# Antibody Fv substitutions against a DUF2384 domain-containing protein

The target is a DUF2384 domain-containing protein: MSVSFDTVRSLRKLVRLKLGATELERAYLNAPQTALGDRSPQEILERRDFYEIMRLSVMVSSMSPPNHSDTQAA

The starting Fv, with heavy (HC) and light (LC) chains each numbered sequentially: VH: QVQLVQSGAEVKKPGASVKVSCKASGYTFTDEAMHWVRQAPGQGLEWMGRIIPADGDTKYAPRLQDRVTMTRDTSTSTVYMELSSLRSEDTAVYYCARITPGGIHIAYWGQGTTVTVSS VL: DVVMTQSPLSLPVTLGQPASISCKSSQSLLDLEGDNNLNWFQQRPGQSPRRLIYEASNRASGVPDRFSGSGSGTDFTLKISRVEAEDVGVYYCMQDDQVPYTFGQGTRLEIK

Folding the sequences together gives this model.
Amino acid sequence: MSVSFDTVRSLRKLVRLKLGATELERAYLNAPQTALGDRSPQEILERRDFYEIMRLSVMVSSMSPPNHSDTQAA
Amino acid sequence: QVQLVQSGAEVKKPGASVKVSCKASGYTFTDEAMHWVRQAPGQGLEWMGRIIPADGDTKYAPRLQDRVTMTRDTSTSTVYMELSSLRSEDTAVYYCARITPGGIHIAYWGQGTTVTVSS
Amino acid sequence: DVVMTQSPLSLPVTLGQPASISCKSSQSLLDLEGDNNLNWFQQRPGQSPRRLIYEASNRASGVPDRFSGSGSGTDFTLKISRVEAEDVGVYYCMQDDQVPYTFGQGTRLEIK
Repeated sequence: MSVSFDTVRSLRKLVRLKLGATELERAYLNAPQTALGDRSPQEILERRDFYEIMRLSVMVSSMSPPNHSDTQAA
Repeated sequence: QVQLVQSGAEVKKPGASVKVSCKASGYTFTDEAMHWVRQAPGQGLEWMGRIIPADGDTKYAPRLQDRVTMTRDTSTSTVYMELSSLRSEDTAVYYCARITPGGIHIAYWGQGTTVTVSS
Repeated sequence: DVVMTQSPLSLPVTLGQPASISCKSSQSLLDLEGDNNLNWFQQRPGQSPRRLIYEASNRASGVPDRFSGSGSGTDFTLKISRVEAEDVGVYYCMQDDQVPYTFGQGTRLEIK
């Protein structure tokens, strides 16, 4: 089952909103993630598979803001 | 219909703090970021920061970062902006606004809250 | 910080005539999706701002088609094809490519 292009676009915009700059969004989208089977978020977005997009959406929505703790490094 | 209703005007002395509220209605409060923008008398617009109501995530303008705090209460669909260590330069109209892209074609702004800082 | 520079800062216009406002950014506002993260807002006297244009060229819902936006990268333009009395106010460009979001200085449009 494939998700709409509007859903993908909205998720990209949320990444930028969370991270605060297009440059940071680009770096995040191109970085492989262990939680995504060593694929990048960009690869997930290009496939538009329903379950993969739902997993990525949860990851993006759960991003912690930069703060004073080291938990962000994990 | 979307509405953003702000708290009333405030008069403060230098060194005090002010907390302005912005109650949202007419949409799912947790779906959209809320921004704060201020405008000194006769001046342009200055972005102060934004909060994502779903999780409370904030980003602030660097020049205000040490004095501004934004919070939200999801049970009342209300966002708050607190500015501390007030000075006369903080005299302005303060707006809450839905202005982030991400599928929203219409931006909504609160009516504005005048904060006057005078000795 | 991304600096947004508007010109002119004051724009007297005869009713029914076109108006054009320039906005230049200190760096490209083009994102990964090919969208320019540039907005135009209108502030009528005594009112809150309202968005006219998002992503450089898309009219917000309810905005008359006499308003149009164009440009890409660092150079952007707002045009009003035929100025009406209700168009009096201050126009601001704003970038939302990176924090802190920044506005141009504003262009005051007046009927002469």

All structures here, and every gain or loss in binding, are computational estimates rather than measurements.

## Design 1: HC T100D

Against the starting Fv, HC T100D likely wins on binding. Neither threonine nor aspartate makes a stable target contact at this CDR-H3 position, so the effect looks indirect. The pose shifts, bringing HC I104 against target K13 and R16 and easing the like-charge approach of LC E33 to target E25. In exchange, HC R50 stops packing against target L17, and LC D31 loses its salt bridge to target K13. Extra negative charge may also suit this basic helix. This variant becomes the current lead.

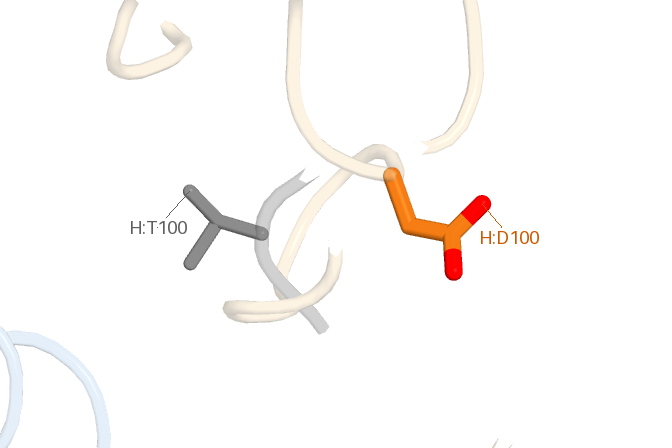
HC T100D with the old binder overlaid on the new pose, the old side chain gray and the new one orange; target residues, blue in other close-ups, are too distant to draw. Dashes in these pictures mark polar contacts in a single prediction; the description keeps to bonds found in a majority of the models.

## Design 2: LC D97S and LC Q98F

With LC D97S and LC Q98F together, predicted affinity drops sharply. In CDR-L3, the serine still hydrogen-bonds to target T22, while the phenylalanine rests on target E23 instead of A21, where the glutamine sat. These contacts hardly explain so large a loss. The missing charge or the bulky ring could be responsible, and the pair doesn't separate them.

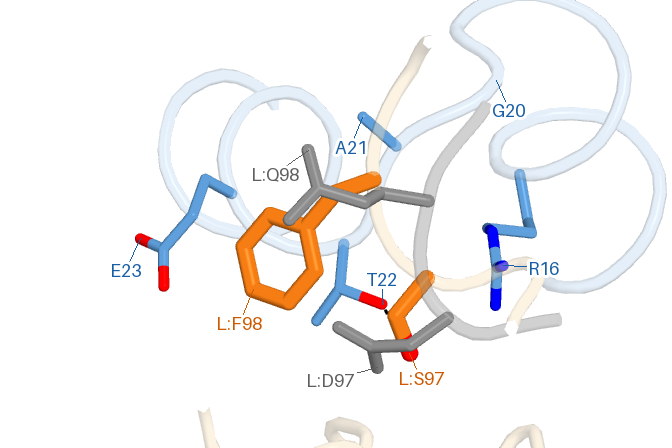
LC D97S and LC Q98F beside target R16, G20, A21, T22 and E23.

## Design 3: LC N37F

The modelled interaction of the LC N37F variant loses a great deal of strength against the current lead. The CDR-L1 asparagine hydrogen-bonds to target R16, but with phenylalanine there is no reliable model of the complex to inspect. Plausibly, a large ring that cannot make that bond fits poorly in this polar spot.

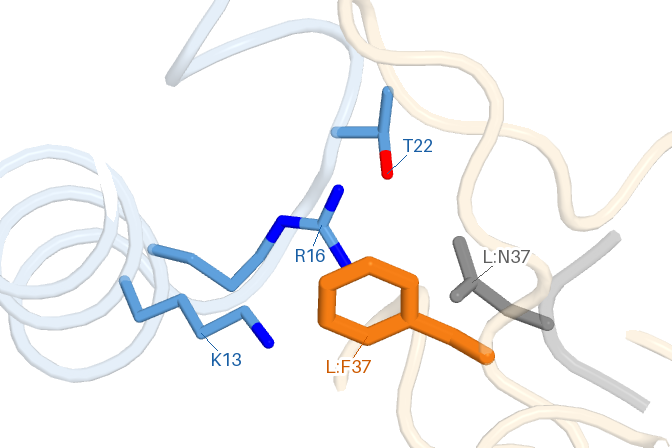
LC N37F with target K13, R16 and T22.

## Design 4: HC D57A

HC D57A is a probable impairment to predicted binding. This CDR-H2 aspartate lies against target K18 and hydrogen-bonds to S64, whereas alanine only touches S64. Elsewhere, packing on target G20 and R16 is reduced, although some polar contacts form. The carboxylate seems useful here, since it accepts a hydrogen bond while sitting beside a lysine.

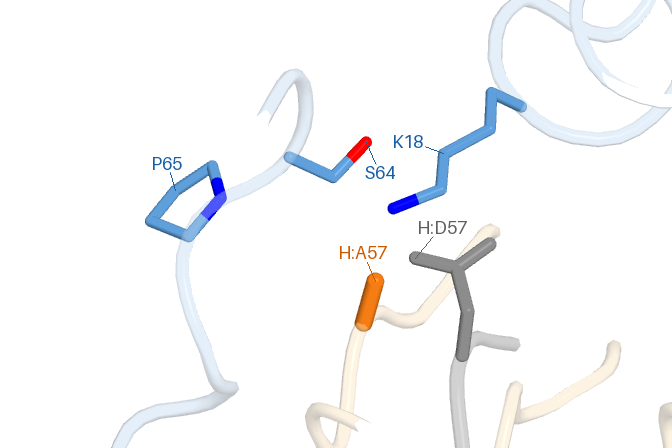
HC D57A near target K18, S64 and P65.

## Design 5: LC E33R

The LC E33R variant is expected to associate with the target far less readily than the current lead. The CDR-L1 glutamate packs against target R12 and forms a salt bridge with it. The arginine variant cannot be placed with confidence, but charge reversal is the natural suspect: it would turn that attraction into repulsion beside a helix rich in positive charge.

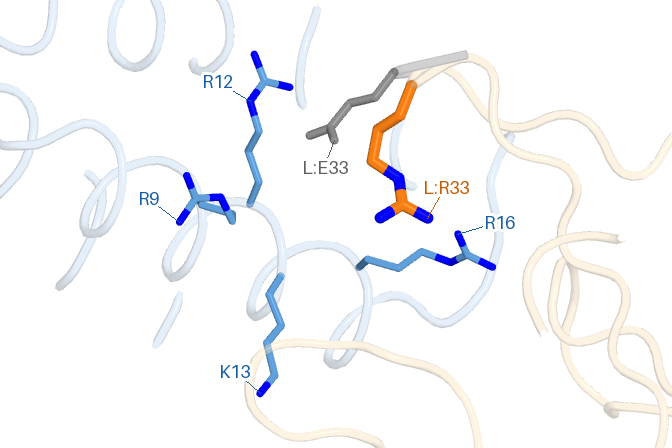
LC E33R alongside target R9, R12, K13 and R16.

## Design 6: LC V99L

Relative to the current lead, LC V99L makes the computed interaction stronger. Both side chains pack against target G20 from CDR-L3, though this model lacks the valine's main-chain hydrogen bond to it. As the pose adjusts, HC I99 meets target L17, while HC K59 leaves target G20 and HC I104 leaves target K13. Glycine leaves room for a neighbour's side chain, so the longer leucine may seat the Fv better on this loop. LC V99L joins HC T100D in the current lead.

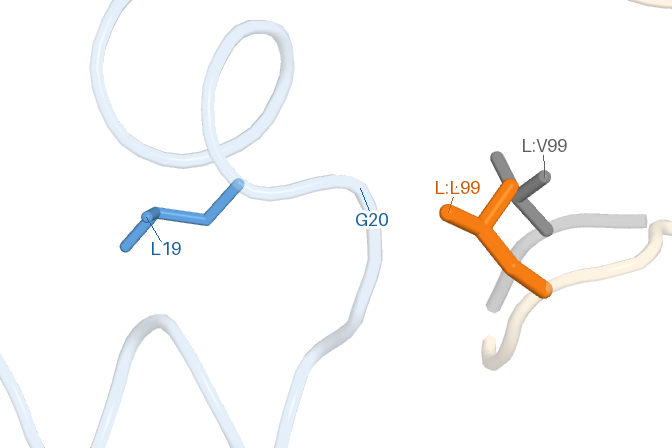
LC V99L next to target L19 and G20.

## Design 7: HC I52R

Against the current lead, HC I52R likely loses on binding. The CDR-H2 isoleucine packs against target L17 and K18. Arginine instead hydrogen-bonds to the K18 backbone and reaches target P66, with the Fv in a different pose. Those contacts apparently don't repay the lost hydrophobic packing, and a positive charge next to a lysine may add to the cost.

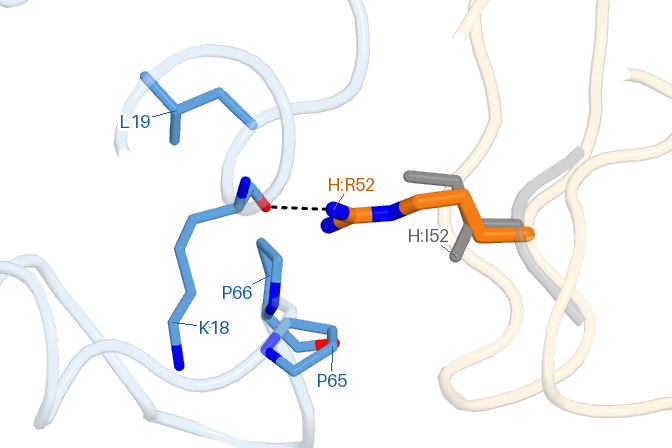
HC I52R with target K18, L19, P65 and P66, the old binder overlaid on the new pose.

## Design 8: HC I52Y

As a result of HC I52Y, predicted affinity falls steeply. No trustworthy pose emerges to show what replaces the isoleucine's contacts with target L17 and K18. Since arginine and tyrosine both fare worse, the position probably prefers a compact aliphatic side chain to a larger, more polar one.

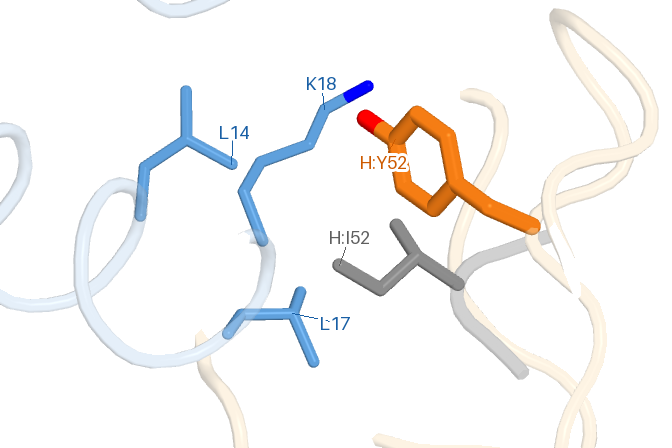
HC I52Y beside target L14, L17 and K18.

## Design 9: LC D97H

The LC D97H variant gives up much of the current lead's predicted binding strength. The aspartate residue bonds through its main chain to target R16 and T22, and through its side chain to T22. Histidine still touches and hydrogen-bonds to T22, but the main-chain bonds disappear, as does the packing of HC I99 and HC I104 on target L17. New CDR-L1 contacts with target R16 seem not to compensate. Together with Design 2, this suggests a preference for a small acidic residue.

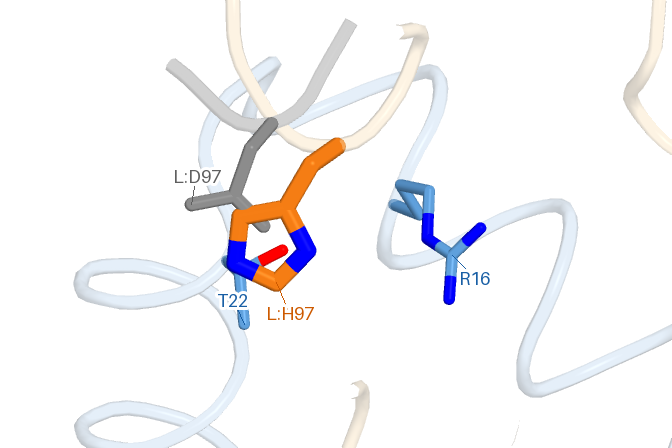
LC D97H with target R16 and T22.

## Design 10: HC T58F

For modelled binding, HC T58F is a probable setback. The CDR-H2 threonine only grazes target H68, while phenylalanine packs against target N67. However, HC D57 loses its packing and salt bridge with target K18, and target K13 trades its salt bridge with HC E32 for contacts with LC D31 and HC I104. The ring may gain its peripheral contact at the expense of a more valuable one next door.

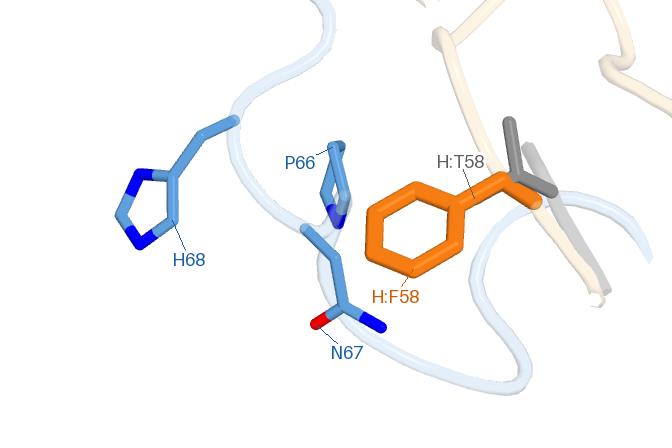
HC T58F near target P66, N67 and H68.

## Design 11: HC I99N and LC L32V

The variant carrying HC I99N and LC L32V is predicted to associate more readily than the current lead. In CDR-H3, the isoleucine packs against target L17, whereas asparagine just brushes K13 and L17. In CDR-L1, valine keeps the leucine's contacts with target E25 and R26 but lets go of T22, which gains a hydrogen bond from the LC D97 backbone.

The smaller valine might let CDR-L3 settle onto the target, but neither substitution is tested alone, so neither can take the credit. Both are carried into the current lead.

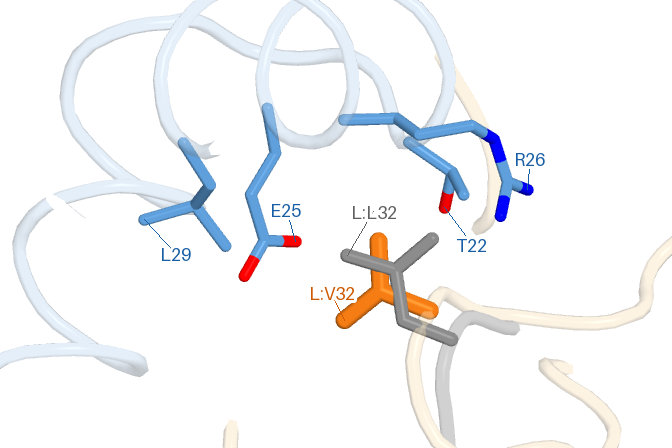
LC L32V with target T22, E25, R26 and L29.

## Design 12: LC D97P and LC Q98N

Compared with the current lead, LC D97P plus LC Q98N makes the predicted interaction much weaker. Proline loses the aspartate's hydrogen bonds to target R16 and T22 and only skims the surface. The asparagine bonds to target T22 in place of the glutamine's packing on A21. The pose also moves, and LC N37, LC D96 and HC G103 lose their hydrogen bonds to the target. Proline, with neither a backbone NH nor a polar side chain, is a plausible cause, though the asparagine may contribute.

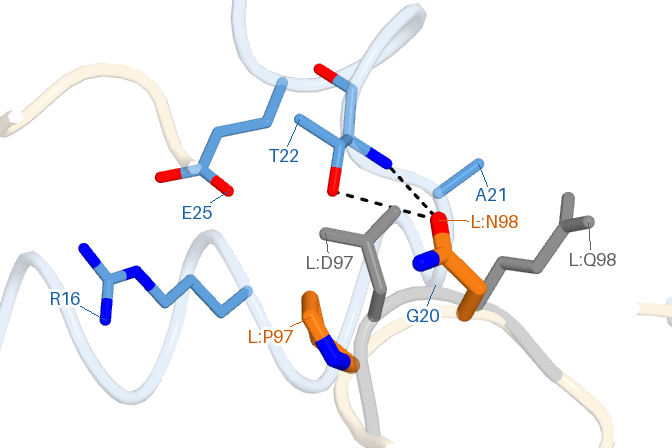
LC D97P and LC Q98N with target R16, G20, A21, T22 and E25, the old binder overlaid on the new pose.

## Design 13: HC R50W

HC R50W likely loses on binding to the current lead by a wide margin. The CDR-H2 arginine hydrogen-bonds to the backbone of target L17, near the end of a helix, where exposed carbonyls often welcome a positive donor. Tryptophan merely packs against L17. The pose shifts, costing contacts with target K13, K18 and E25, although HC I104 gains one with K13. Hydrophobic bulk appears to be a poor replacement for that directional bond.

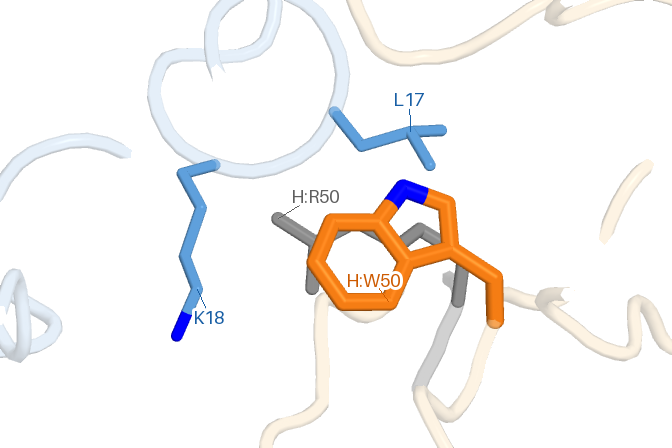
HC R50W beside target L17 and K18.

## Design 14: HC D55E

With HC D55E, computed affinity decreases greatly. Either acid forms a salt bridge from CDR-H2 to target K18, so the local contact doesn't explain the result. Elsewhere some packing is gained, but HC P101 and HC G103 lose their backbone bonds to target K13, and LC N37 loses its bond to target T22. Accommodating the extra methylene may disturb the fit of the other loops.

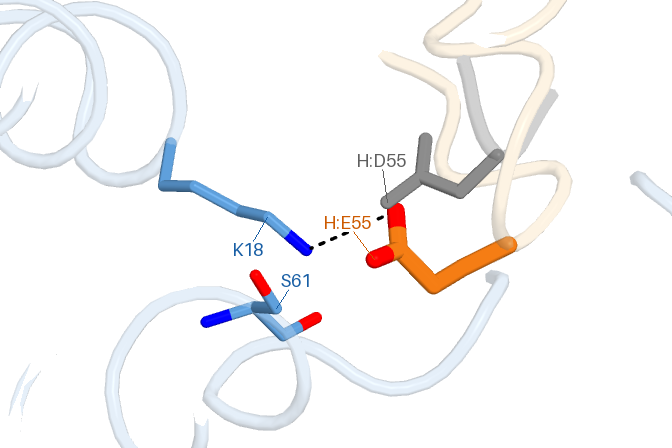
HC D55E with target K18 and S61.

## Design 15: LC D96L and LC Y101A

With LC D96L and LC Y101A, the modelled interaction loses much of its strength against the current lead. In CDR-L3, the aspartate's backbone hydrogen-bonds to target R16, which the tyrosine lightly touches. Neither replacement holds a lasting contact, and LC N37 again loses its bond to target T22. Lost charge near the arginine or lost support for the loop could each matter, and their shares are unknown. The current lead stays.

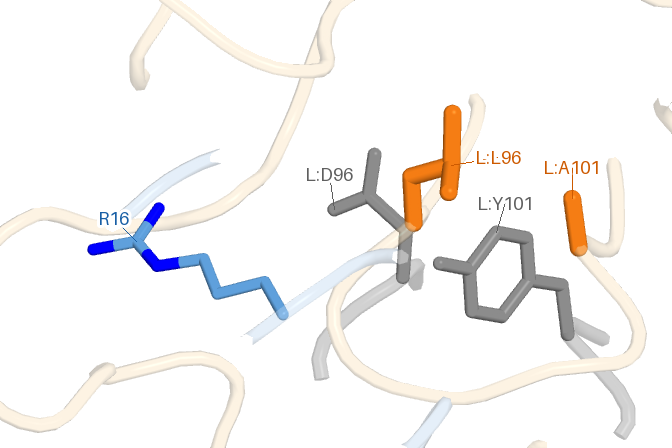
LC D96L and LC Y101A around target R16.

## The resulting Fv and the target's preferences

The best overall is Design 11, which carries HC I99N, HC T100D, LC L32V and LC V99L. It is predicted to bind far better than the starting Fv, with moderate confidence in the modelled interface.

Its sequence: VH: QVQLVQSGAEVKKPGASVKVSCKASGYTFTDEAMHWVRQAPGQGLEWMGRIIPADGDTKYAPRLQDRVTMTRDTSTSTVYMELSSLRSEDTAVYYCARNDPGGIHIAYWGQGTTVTVSS VL: DVVMTQSPLSLPVTLGQPASISCKSSQSLLDVEGDNNLNWFQQRPGQSPRRLIYEASNRASGVPDRFSGSGSGTDFTLKISRVEAEDVGVYYCMQDDQLPYTFGQGTRLEIK

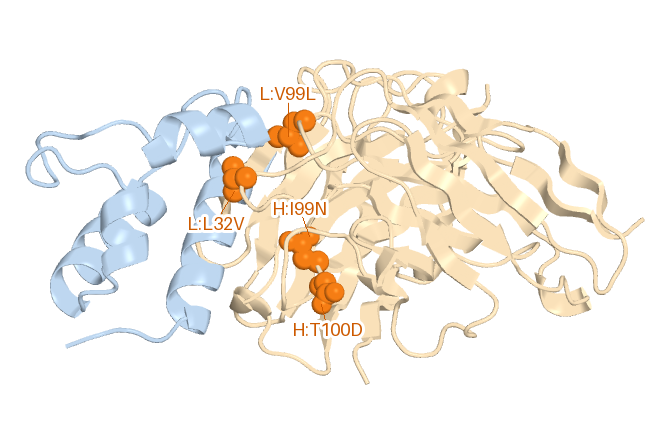
The whole final complex, with the target pale blue, the binder pale orange and the side chains that differ from the start as orange spheres.

The predictions favor acidic side chains facing the target's basic helix: HC E32 at target K13, LC E33 at target R12, and HC D55 and HC D57 at target K18. Length counts too, with aspartate preferred at HC 55. Near the end of that helix, they favor compact, hydrophobic HC I52 and the hydrogen-bonding HC R50. CDR-H3, preferably with aspartate at HC 100, offers backbone bonds to target R9 and K13, while HC I104 covers target R16 and L17.

Around target R16 and G20 to T22, the models favor small polar residues at LC N37 and LC D97, leucine at LC 99, and keeping the LC D96 and LC Y101 pair. HC N99 and LC V32 are supported only in combination.

The predictions argue against removing or reversing interface acids, placing aromatic rings at HC 50, HC 52, HC 58 or LC 37, and disturbing the backbone hydrogen bonds around LC 97.